One lysine stands out at this site: it faces more of the binder's acidic side chains than any other target residue. It belongs to an HTH hxlR-type domain-containing protein from Bacteroidota, a member of a family of bacterial transcription regulators with a winged helix-turn-helix fold. Structures and outcomes alike were computed here, not measured, and any predicted effect on binding could be wrong.

Target sequence: MENIEKRCPVEVAVELLGGKWKLPIIHALVKNSPKRFKELEREITGITPTVLTAQLRMLESARLVKREVYATVPPTVEYSLTDLGKSTQVMILELEKWGAFYQHTKSALDDAV

Starting minibinder, 63 residues: MEKKYTLEEVKEALGSRLDQYYDYLTDELNENGGLLTKEEIIEVFSKLDPKALEAAEKAFKKQ

Structure prediction before any mutation:
């Protein structure tokens, strides 16, 4: 494990949650949980199964997501947020809000020419 | 009738190559009544990387 306590808290959050895919994955799980792998794939536009697998493994390693296997026939695999993963909800909602504002504002500025 | 395969039969044919695709494949099987044909298995792996597709083709089209 990295010496996470020595770093700026913003840098910690960016390293844990950065990239194209981790925040959308967590956001999907905040909206509805648990989810199966293909449910996440369908909900996150443009992600491939290979990328989704890697992202979920990273989120499990960070203890933000848990993977549960149920003994149905065939087995059922479900993903959900841990309590630590759920604690990101307020931050994600604020990022979403600002992102939407930016997109609207940028589009309006571009159209004003 | 066209042979259909369970998860265990797919695991036996692909071995450790299946480990990284397990979650995707189990979902696909669950959506198809727990069984897939050779053609359906190939189609599933066509949505993965080229190595996964090649492995599935070797395992199922020539056995």
């Amino acid at each position: 494990m990295e010496n996470i306590e020595k770093r700026c808290p913003v840098e910690v959050a960016v390293e844990l949650l950065g990239g194209k895919w981790k925040l959308p994955i967590i956001h999907a799980l905040v909206k509805n949980s648990p989810k199966r792998f293909k449910e996440l794939e369908r909900e996150i536009t443009g992600i491939t199964p290979t990328v989704l697998t890697a992202q979920l493994r990273m989120l499990e390693s960070a203890r933000l997501v848990k993977r549960e296997v149920y003994a149905t026939v065939p087995p059922t695999v479900e993903y959900s947020l841990t309590d630590l993963g759920k604690s990101t909800q307020v931050m994600i909602l604020e990022l979403e809000k600002w992102g939407a504002f930016y997109q609207h504002t940028k589009s309006a500025l571009d159209d004003a020419v | 009738m066209e042979k259909k395969y369970t998860l265990e039969e797919v695991k036996e044919a692909l071995g450790s190559r299946l480990d990284q695709y397990y979650d995707y494949l189990t979902d696909e099987l669950n959506e198809n009544g727990g069984l897939l044909t050779k053609e359906e298995i190939i189609e599933v792996f066509s949505k993965l990387d080229p190595k996964a597709l090649e492995a599935a083709e070797k395992a199922f089209k020539k056995q």

The lysine is the target's Lys38. Around it lie more positive charge (Arg36, Arg42, Arg57, Arg67), a helix start at Pro49 and Thr50, and a greasy patch formed by Pro74, Pro75 and Val77. In the starting model, the binder's second helix did most of the work. Its Glu28 and Glu31 formed salt bridges with Lys38, and Glu31 also reached Arg42. Its Asp27 side chain hydrogen-bonded to the backbone of Phe37 and Lys38, while Asp23 paired with Arg67 and Tyr79. Binder Tyr22 and Tyr24 covered Val77, Phe37 and Pro49. Leu7 on helix 1 and Leu48 on helix 3 added greasy contacts at the edges. This design was the first running best.

## Mutant 1: Glu31Phe/Leu48Ile

Two substitutions were made together. On the binder's helix 2, Glu31 had bridged the target's Lys38 and Arg42; on helix 3, Leu48 had rested against Pro49. For Glu31Phe/Leu48Ile, binding to the target was predicted to be far lower, and the running best stayed. The model gave no placement reliable enough to read contacts from. Phenylalanine has no charge to offer two basic residues, which may have contributed, but the pair leaves the two substitutions' shares unresolved.

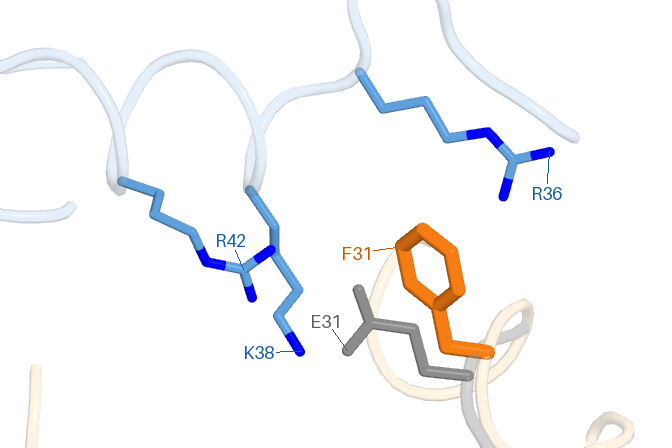
Close-up of Glu31Phe near target residues Arg36, Lys38 and Arg42, with the old side chain gray, the new one orange and the target's residues blue. Only one of the repeated predictions is pictured each time, with dashes for its possible hydrogen bonds; only those that persist from model to model count as bonds in the text.

## Mutant 2: Lys47Arg

Binder Lys47, on helix 3, had no steady contact with the target. Swapping in Lys47Arg was predicted to leave the binder an equally good binder of the target, so the running best was kept. The new arginine formed a salt bridge with the target's Glu41 but also sat near Lys38, a like charge. The attraction and the repulsion may have roughly cancelled.

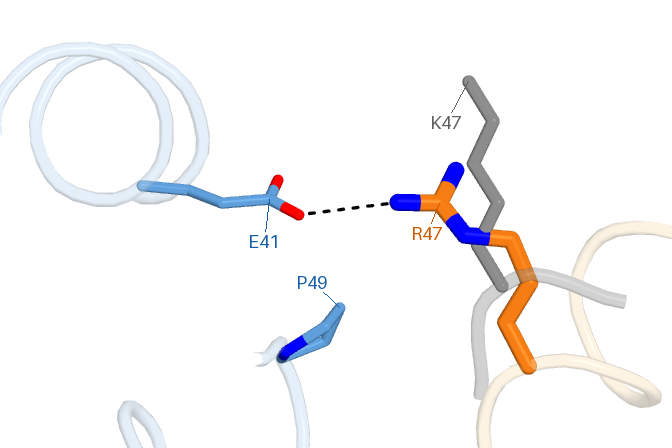
Close-up of Lys47Arg with target residues Glu41 and Pro49.

## Mutant 3: Glu31Gln

This substitution tested Glu31 alone, again starting from its salt bridges to the target's Lys38 and Arg42. Quick pass on Glu31Gln: it seemed to hurt binding, by prediction, and was not carried forward. No dependable interface came out of the model. Glutamine is close to glutamate in size but neutral, so the missing charge is the likely reason.

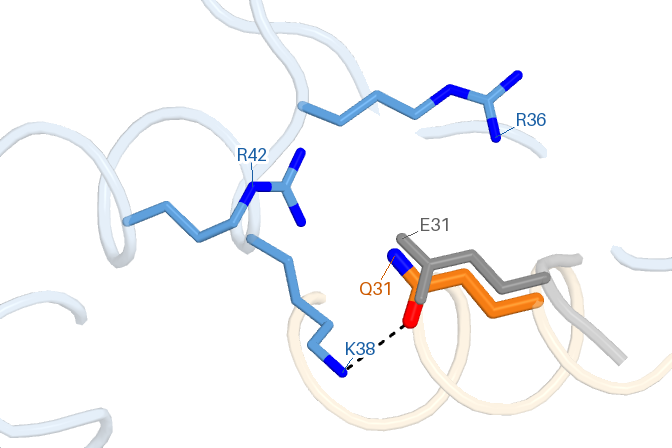
Close-up of Glu31Gln with target residues Arg36, Lys38 and Arg42.

## Mutant 4: Asp27Thr

Asp27, midway along the binder's helix 2, had lain against the target's Arg36 and Lys38, its side chain hydrogen-bonded to the backbone of Phe37 and Lys38. For Asp27Thr, binding to the target was predicted to be far lower, and the running best was unchanged. The complex could not be placed with confidence. Threonine brings no negative charge to this basic stretch, which probably accounts for part of the loss.

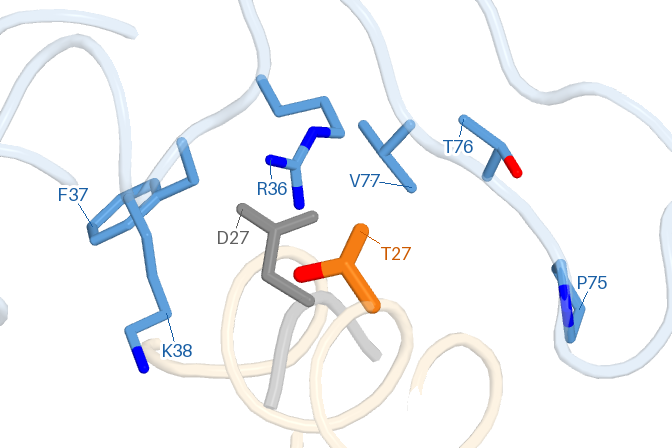
Close-up of Asp27Thr, laid onto the earlier design's pose, with target residues Arg36, Phe37, Lys38, Pro75, Thr76 and Val77.

## Mutant 5: Leu29Ile

Leu29, also on the binder's helix 2, had only grazed the target's Pro74. Swapping in Leu29Ile was predicted to leave the binder a weaker binder of the target, and the running best held. The modelled pose was too uncertain to show new contacts. Both side chains are greasy and equal in size, so the slight contact with Pro74 does not explain the drop.

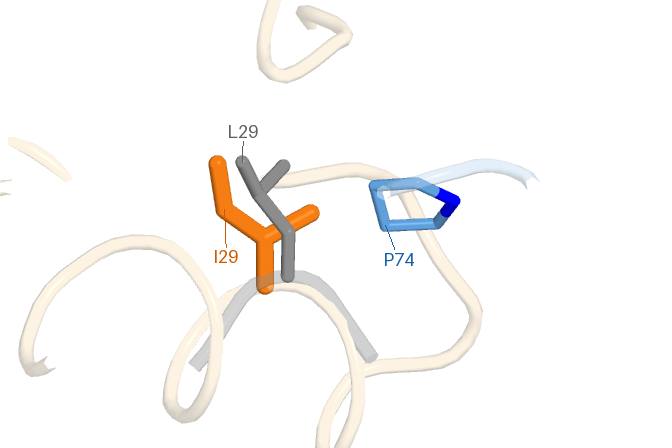
Close-up of Leu29Ile with target residue Pro74.

## Mutant 6: Leu29Gln

The same leucine, with the same light touch on the target's Pro74, was replaced by a polar residue. Quick pass on Leu29Gln: it seemed to hurt binding in the prediction, so the running best stayed in place. Again no trustworthy pose emerged. Glutamine suits a proline surface less well than leucine does, but isoleucine had also fallen short, so polarity cannot be the whole story.

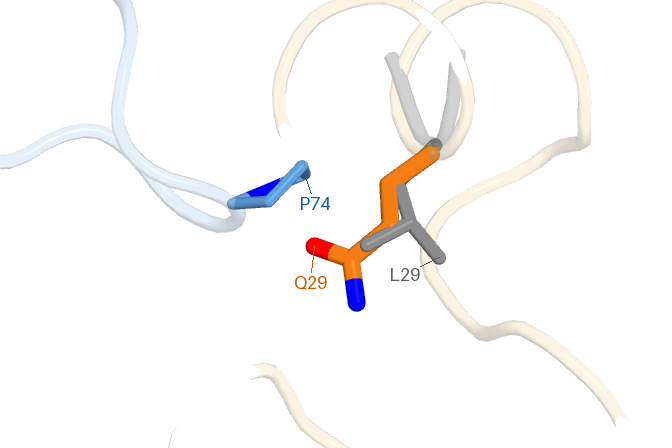
Close-up of Leu29Gln with target residue Pro74.

## Mutant 7: Leu48Tyr

Leu48, on the binder's helix 3, had rested on the target's Pro49. For Leu48Tyr, binding to the target was predicted to be higher, and this mutant became the running best. Tyr48 covered both Pro49 and Thr50, and its backbone hydrogen-bonded to Thr50. Elsewhere, binder Glu31 now also lay against Lys38 and Lys47 against Pro49, while Leu7 let go of Pro74 but kept Pro75. The larger aromatic ring probably helped by covering more of the helix start.

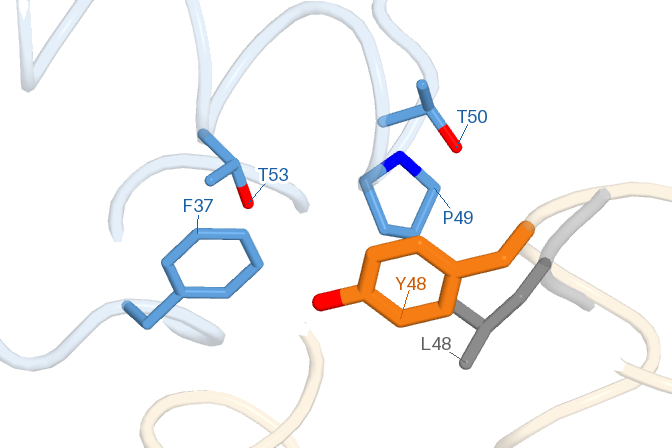
Close-up of Leu48Tyr with target residues Phe37, Pro49, Thr50 and Thr53.

## Mutant 8: Gly34Glu

Gly34 sits in a binder loop and made only slight contact with the target's Pro74. Swapping in Gly34Glu was predicted to leave the binder a far weaker binder of the target, and the Tyr48 design remained the running best. No pose could be trusted. Glycine has no side chain, so a long charged one may simply not have fitted there.

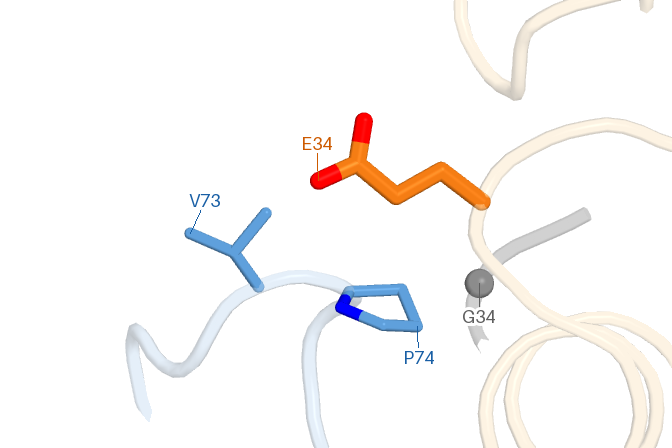
Close-up of Gly34Glu with target residues Val73 and Pro74.

## Mutant 9: Leu7Gln/Thr26Asn/Leu29Trp/Glu31Lys

Four binder substitutions came together. Leu7 had rested on the target's Pro75 and Leu29 on Pro74; Thr26 had lightly touched Pro74, Pro75 and Val77; Glu31 had bridged Lys38 and Arg42. Quick pass on Leu7Gln/Thr26Asn/Leu29Trp/Glu31Lys: it seemed to hurt binding badly, by prediction, and the running best was retained. The interface was not resolved. Lysine at 31 would set like charges against each other, a plausible contributor, though none of the four was isolated.

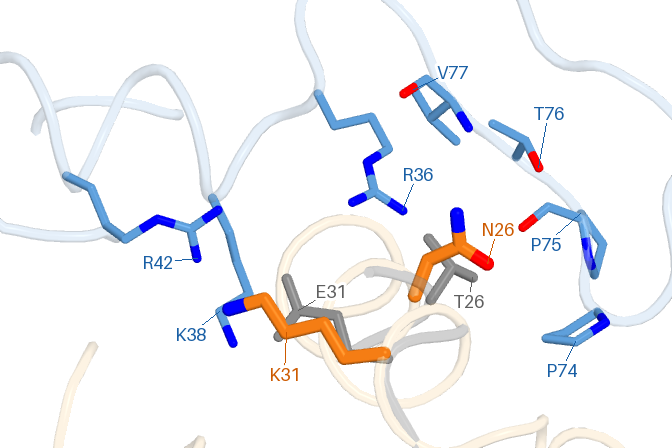
Close-up of Glu31Lys and Thr26Asn, laid onto the earlier design's pose, with target residues Arg36, Lys38, Arg42, Pro74, Pro75, Thr76 and Val77.

## Mutant 10: Thr26Val

Thr26, on the binder's helix 2, had made only faint contact with the target's Pro74, Pro75 and Val77. For Thr26Val, binding to the target was predicted to be higher, and the mutant became the running best. Val26 settled firmly against Val77. Valine is close to threonine in size but wholly greasy, which likely suits this patch better.

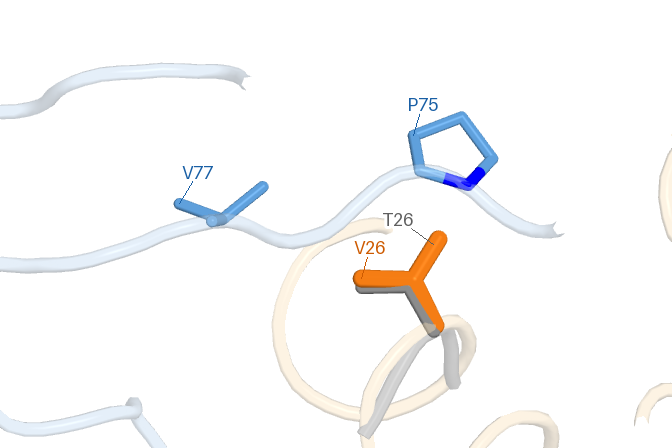
Close-up of Thr26Val with target residues Pro75 and Val77.

## Mutant 11: Lys47Arg/Asp49Asn

Lys47Arg returned, now beside Tyr48 and joined by a second substitution. Lys47 had brushed the target's Pro49; Asp49, in the loop after the binder's helix 3, had no steady contact. Swapping in Lys47Arg/Asp49Asn was predicted to leave the binder a stronger binder of the target, and the pair was carried forward as the running best. Arg47 bridged Glu41 and lay on Pro49, while Asn49 hydrogen-bonded to Thr50. These added polar contacts may explain the gain, but how it divides between the two is unknown.

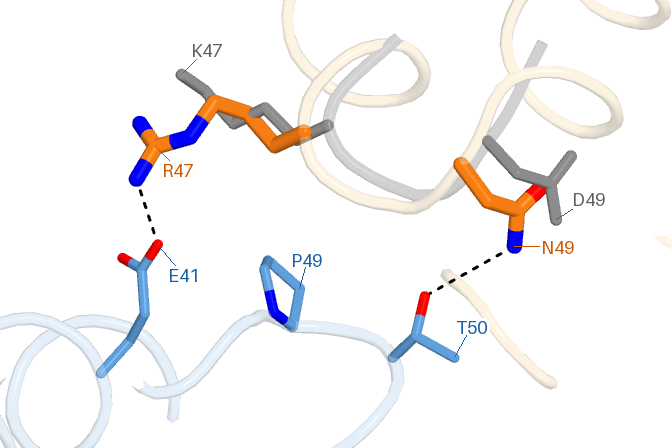
Close-up of Lys47Arg and Asp49Asn with target residues Glu41, Pro49 and Thr50.

## Mutant 12: Glu28Arg

Glu28, on the binder's helix 2, had formed a salt bridge with the target's Lys38. Quick pass on Glu28Arg: it seemed to hurt binding severely, by prediction, and the running best stood. The model offered no firm pose. Attraction to Lys38 would have become repulsion, the likely reason.

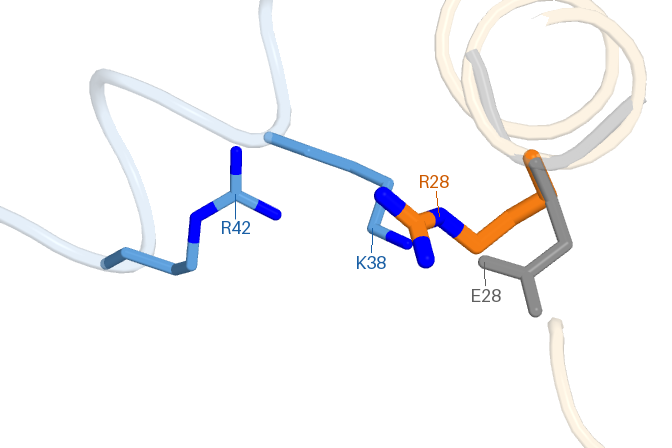
Close-up of Glu28Arg, laid onto the earlier design's pose, with target residues Lys38 and Arg42.

## Mutant 13: Leu7Val/Asn30Ser/Glu43Lys/Pro50Lys

Four binder substitutions were combined. Leu7 had rested on the target's Pro75; Asn30 had lain on Pro74, its side chain hydrogen-bonded to the backbone of Pro75; Glu43 and Pro50 had no steady contact. For Leu7Val/Asn30Ser/Glu43Lys/Pro50Lys, binding to the target was predicted to be higher, and all four entered the running best. Val7 kept Pro75, Ser30 only skimmed Arg36 and Pro74, and the new lysines stayed clear of the target. Elsewhere, binder Tyr22 and Val26 gained contact with Pro75, and Asp27 formed a salt bridge with Arg36. Those gains may have outweighed the lost asparagine contacts, but no single substitution can be credited.

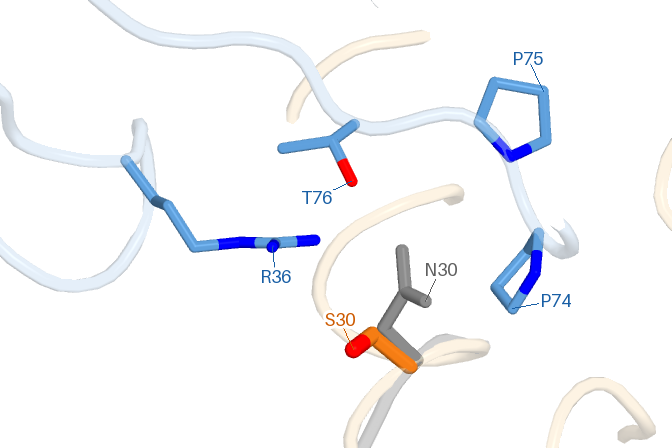
Close-up of Asn30Ser with target residues Arg36, Pro74, Pro75 and Thr76.

## Mutant 14: Ser30Glu

Ser30, on the binder's helix 2, had made light contact with the target's Arg36 and Pro74. Swapping in Ser30Glu was predicted to leave the binder a far weaker binder of the target, so serine stayed in the running best. No reliable pose was found. A negative charge near Arg36 might have been expected to help, so charge does not explain the result; glutamate's greater bulk is one possibility.

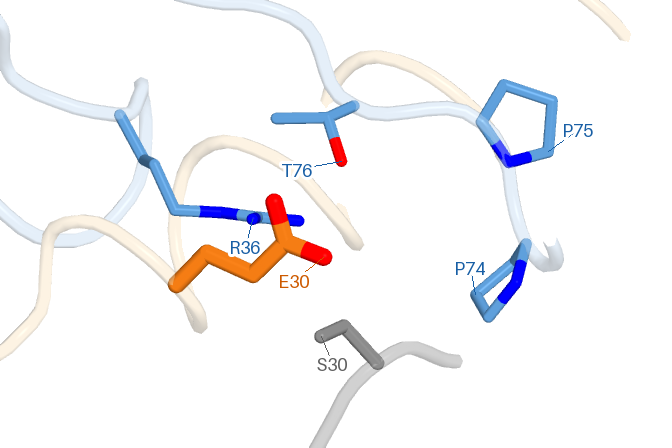
Close-up of Ser30Glu, laid onto the earlier design's pose, with target residues Arg36, Pro74, Pro75 and Thr76.

## Mutant 15: Tyr48Leu

This substitution put the original leucine back on the binder's helix 3. Tyr48 had covered the target's Pro49 and Thr50, with a backbone hydrogen bond to Thr50. Quick pass on Tyr48Leu: it seemed to hurt binding strongly, by prediction, and the running best kept its tyrosine. The pose was no longer dependable. Losing the aromatic ring's coverage is the likely reason, though the contacts do not show why the drop was so large.

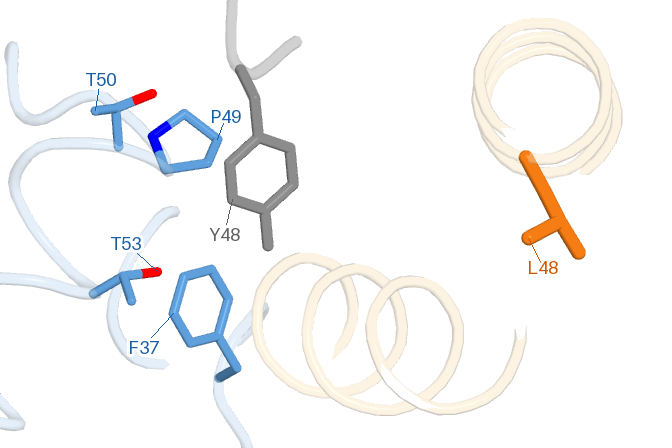
Close-up of Tyr48Leu, laid onto the earlier design's pose, with target residues Phe37, Pro49, Thr50 and Thr53.

## Mutant 16: Gln20Glu/Tyr22Arg/Val26Ala/Asp27Ala

All four substitutions fell on the binder's helix 2. Gln20 had barely met the target's Thr53 and Arg57; Tyr22 and Val26 had covered Pro75 and Val77; Asp27 had bridged Arg36 and hydrogen-bonded to the backbone of Phe37 and Lys38. For Gln20Glu/Tyr22Arg/Val26Ala/Asp27Ala, binding to the target was predicted to be far lower, and the running best was untouched. No contacts could be read with confidence. Less greasy cover and a missing acid probably both mattered, but the shares cannot be separated.

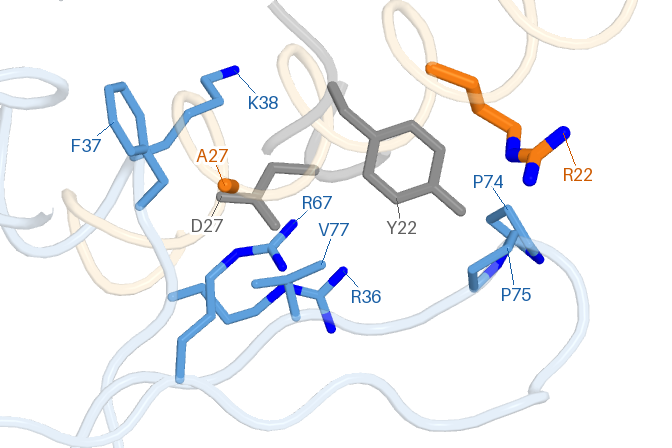
Close-up of Asp27Ala and Tyr22Arg, laid onto the earlier design's pose, with target residues Arg36, Phe37, Lys38, Arg67, Pro74, Pro75 and Val77.

## Mutant 17: Lys11Ser/Asp27Glu/Glu31Lys/Arg47Lys

Four binder substitutions were again made at once. Lys11 had no steady contact; Asp27 had held the target's Arg36 and the Phe37–Lys38 backbone; Glu31 had bridged Lys38 and Arg42; Arg47 had bridged Glu41 and lain on Pro49. Swapping in Lys11Ser/Asp27Glu/Glu31Lys/Arg47Lys was predicted to leave the binder a far weaker binder of the target, and the running best remained. The pose was unresolved. Lysine at 31 would again face like charges, a possible cause among several.

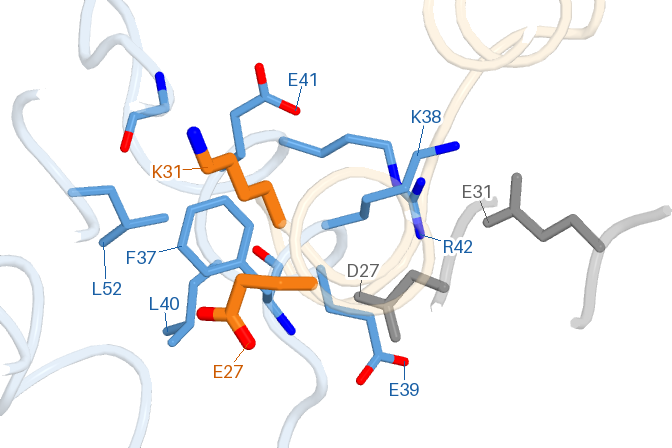
Close-up of Asp27Glu and Glu31Lys, laid onto the earlier design's pose, with target residues Phe37, Lys38, Glu39, Leu40, Glu41, Arg42, Pro49 and Leu52.

## Mutant 18: Asp27Glu

Here the binder's Asp27 was changed alone, from the same salt bridge to the target's Arg36 and side-chain hydrogen bonds to the Phe37 and Lys38 backbone. Quick pass on Asp27Glu: it seemed to hurt binding greatly, by prediction, and aspartate stayed. No confident placement resulted. The charge was unchanged, so the longer side chain is the likely problem.

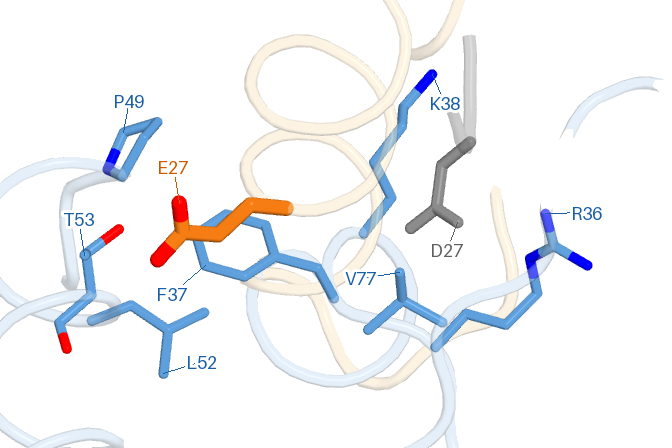
Close-up of Asp27Glu, laid onto the earlier design's pose, with target residues Arg36, Phe37, Lys38, Pro49, Leu52, Thr53 and Val77.

## The final design

The overall best was the running best set by mutant 13. It carried Leu7Val, Thr26Val, Asn30Ser, Glu43Lys, Lys47Arg, Leu48Tyr, Asp49Asn and Pro50Lys, and was predicted to bind far better than the start, with a confident modelled interface.

Final sequence: MEKKYTVEEVKEALGSRLDQYYDYLVDELSENGGLLTKEEIIKVFSRYNKKALEAAEKAFKKQ

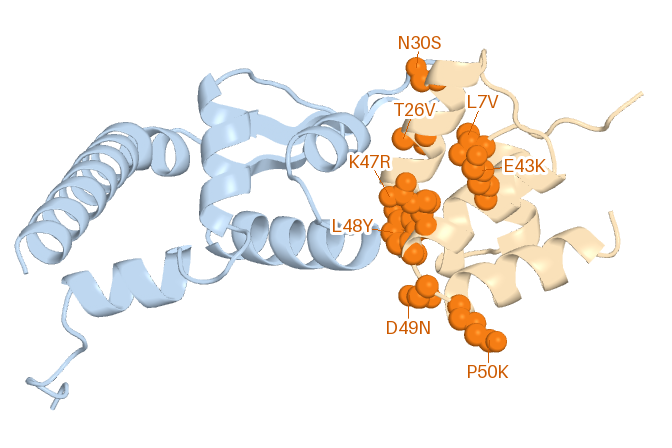
The whole final complex, with the target pale blue, the binder pale orange and the side chains that differ from the start shown as orange spheres.

## What this target wants from a binder

The predictions favored an acidic helix face against the target's Arg36, Lys38 and Arg42. At binder position 27 that meant aspartate specifically: threonine and the longer glutamate both failed alone. Position 31 favored glutamate over neutral glutamine, and lysine there appeared only in failed combinations. Position 28 favored glutamate over arginine.

Beside the acids, the predictions favored greasy cover for Pro74, Pro75 and Val77. Valine at 26 did better than threonine, and leucine at 29 better than isoleucine or glutamine, though the contacts do not say why isoleucine failed. Leucine and valine both served at position 7. The binder's Tyr22 was changed only within a failed group, so its own weight is unproven, while Asp23 and Tyr24 kept their contacts in the final model and were never varied.

At Pro49 and Thr50, tyrosine at 48 was favored over leucine in both directions of exchange. Arginine at 47 was neutral alone and part of a gain with asparagine at 49, so its own value remains uncertain.

The predictions advise against putting positive charge in place of the acids that face Lys38, and against glutamate at positions 30 and 34, where small residues were tolerated.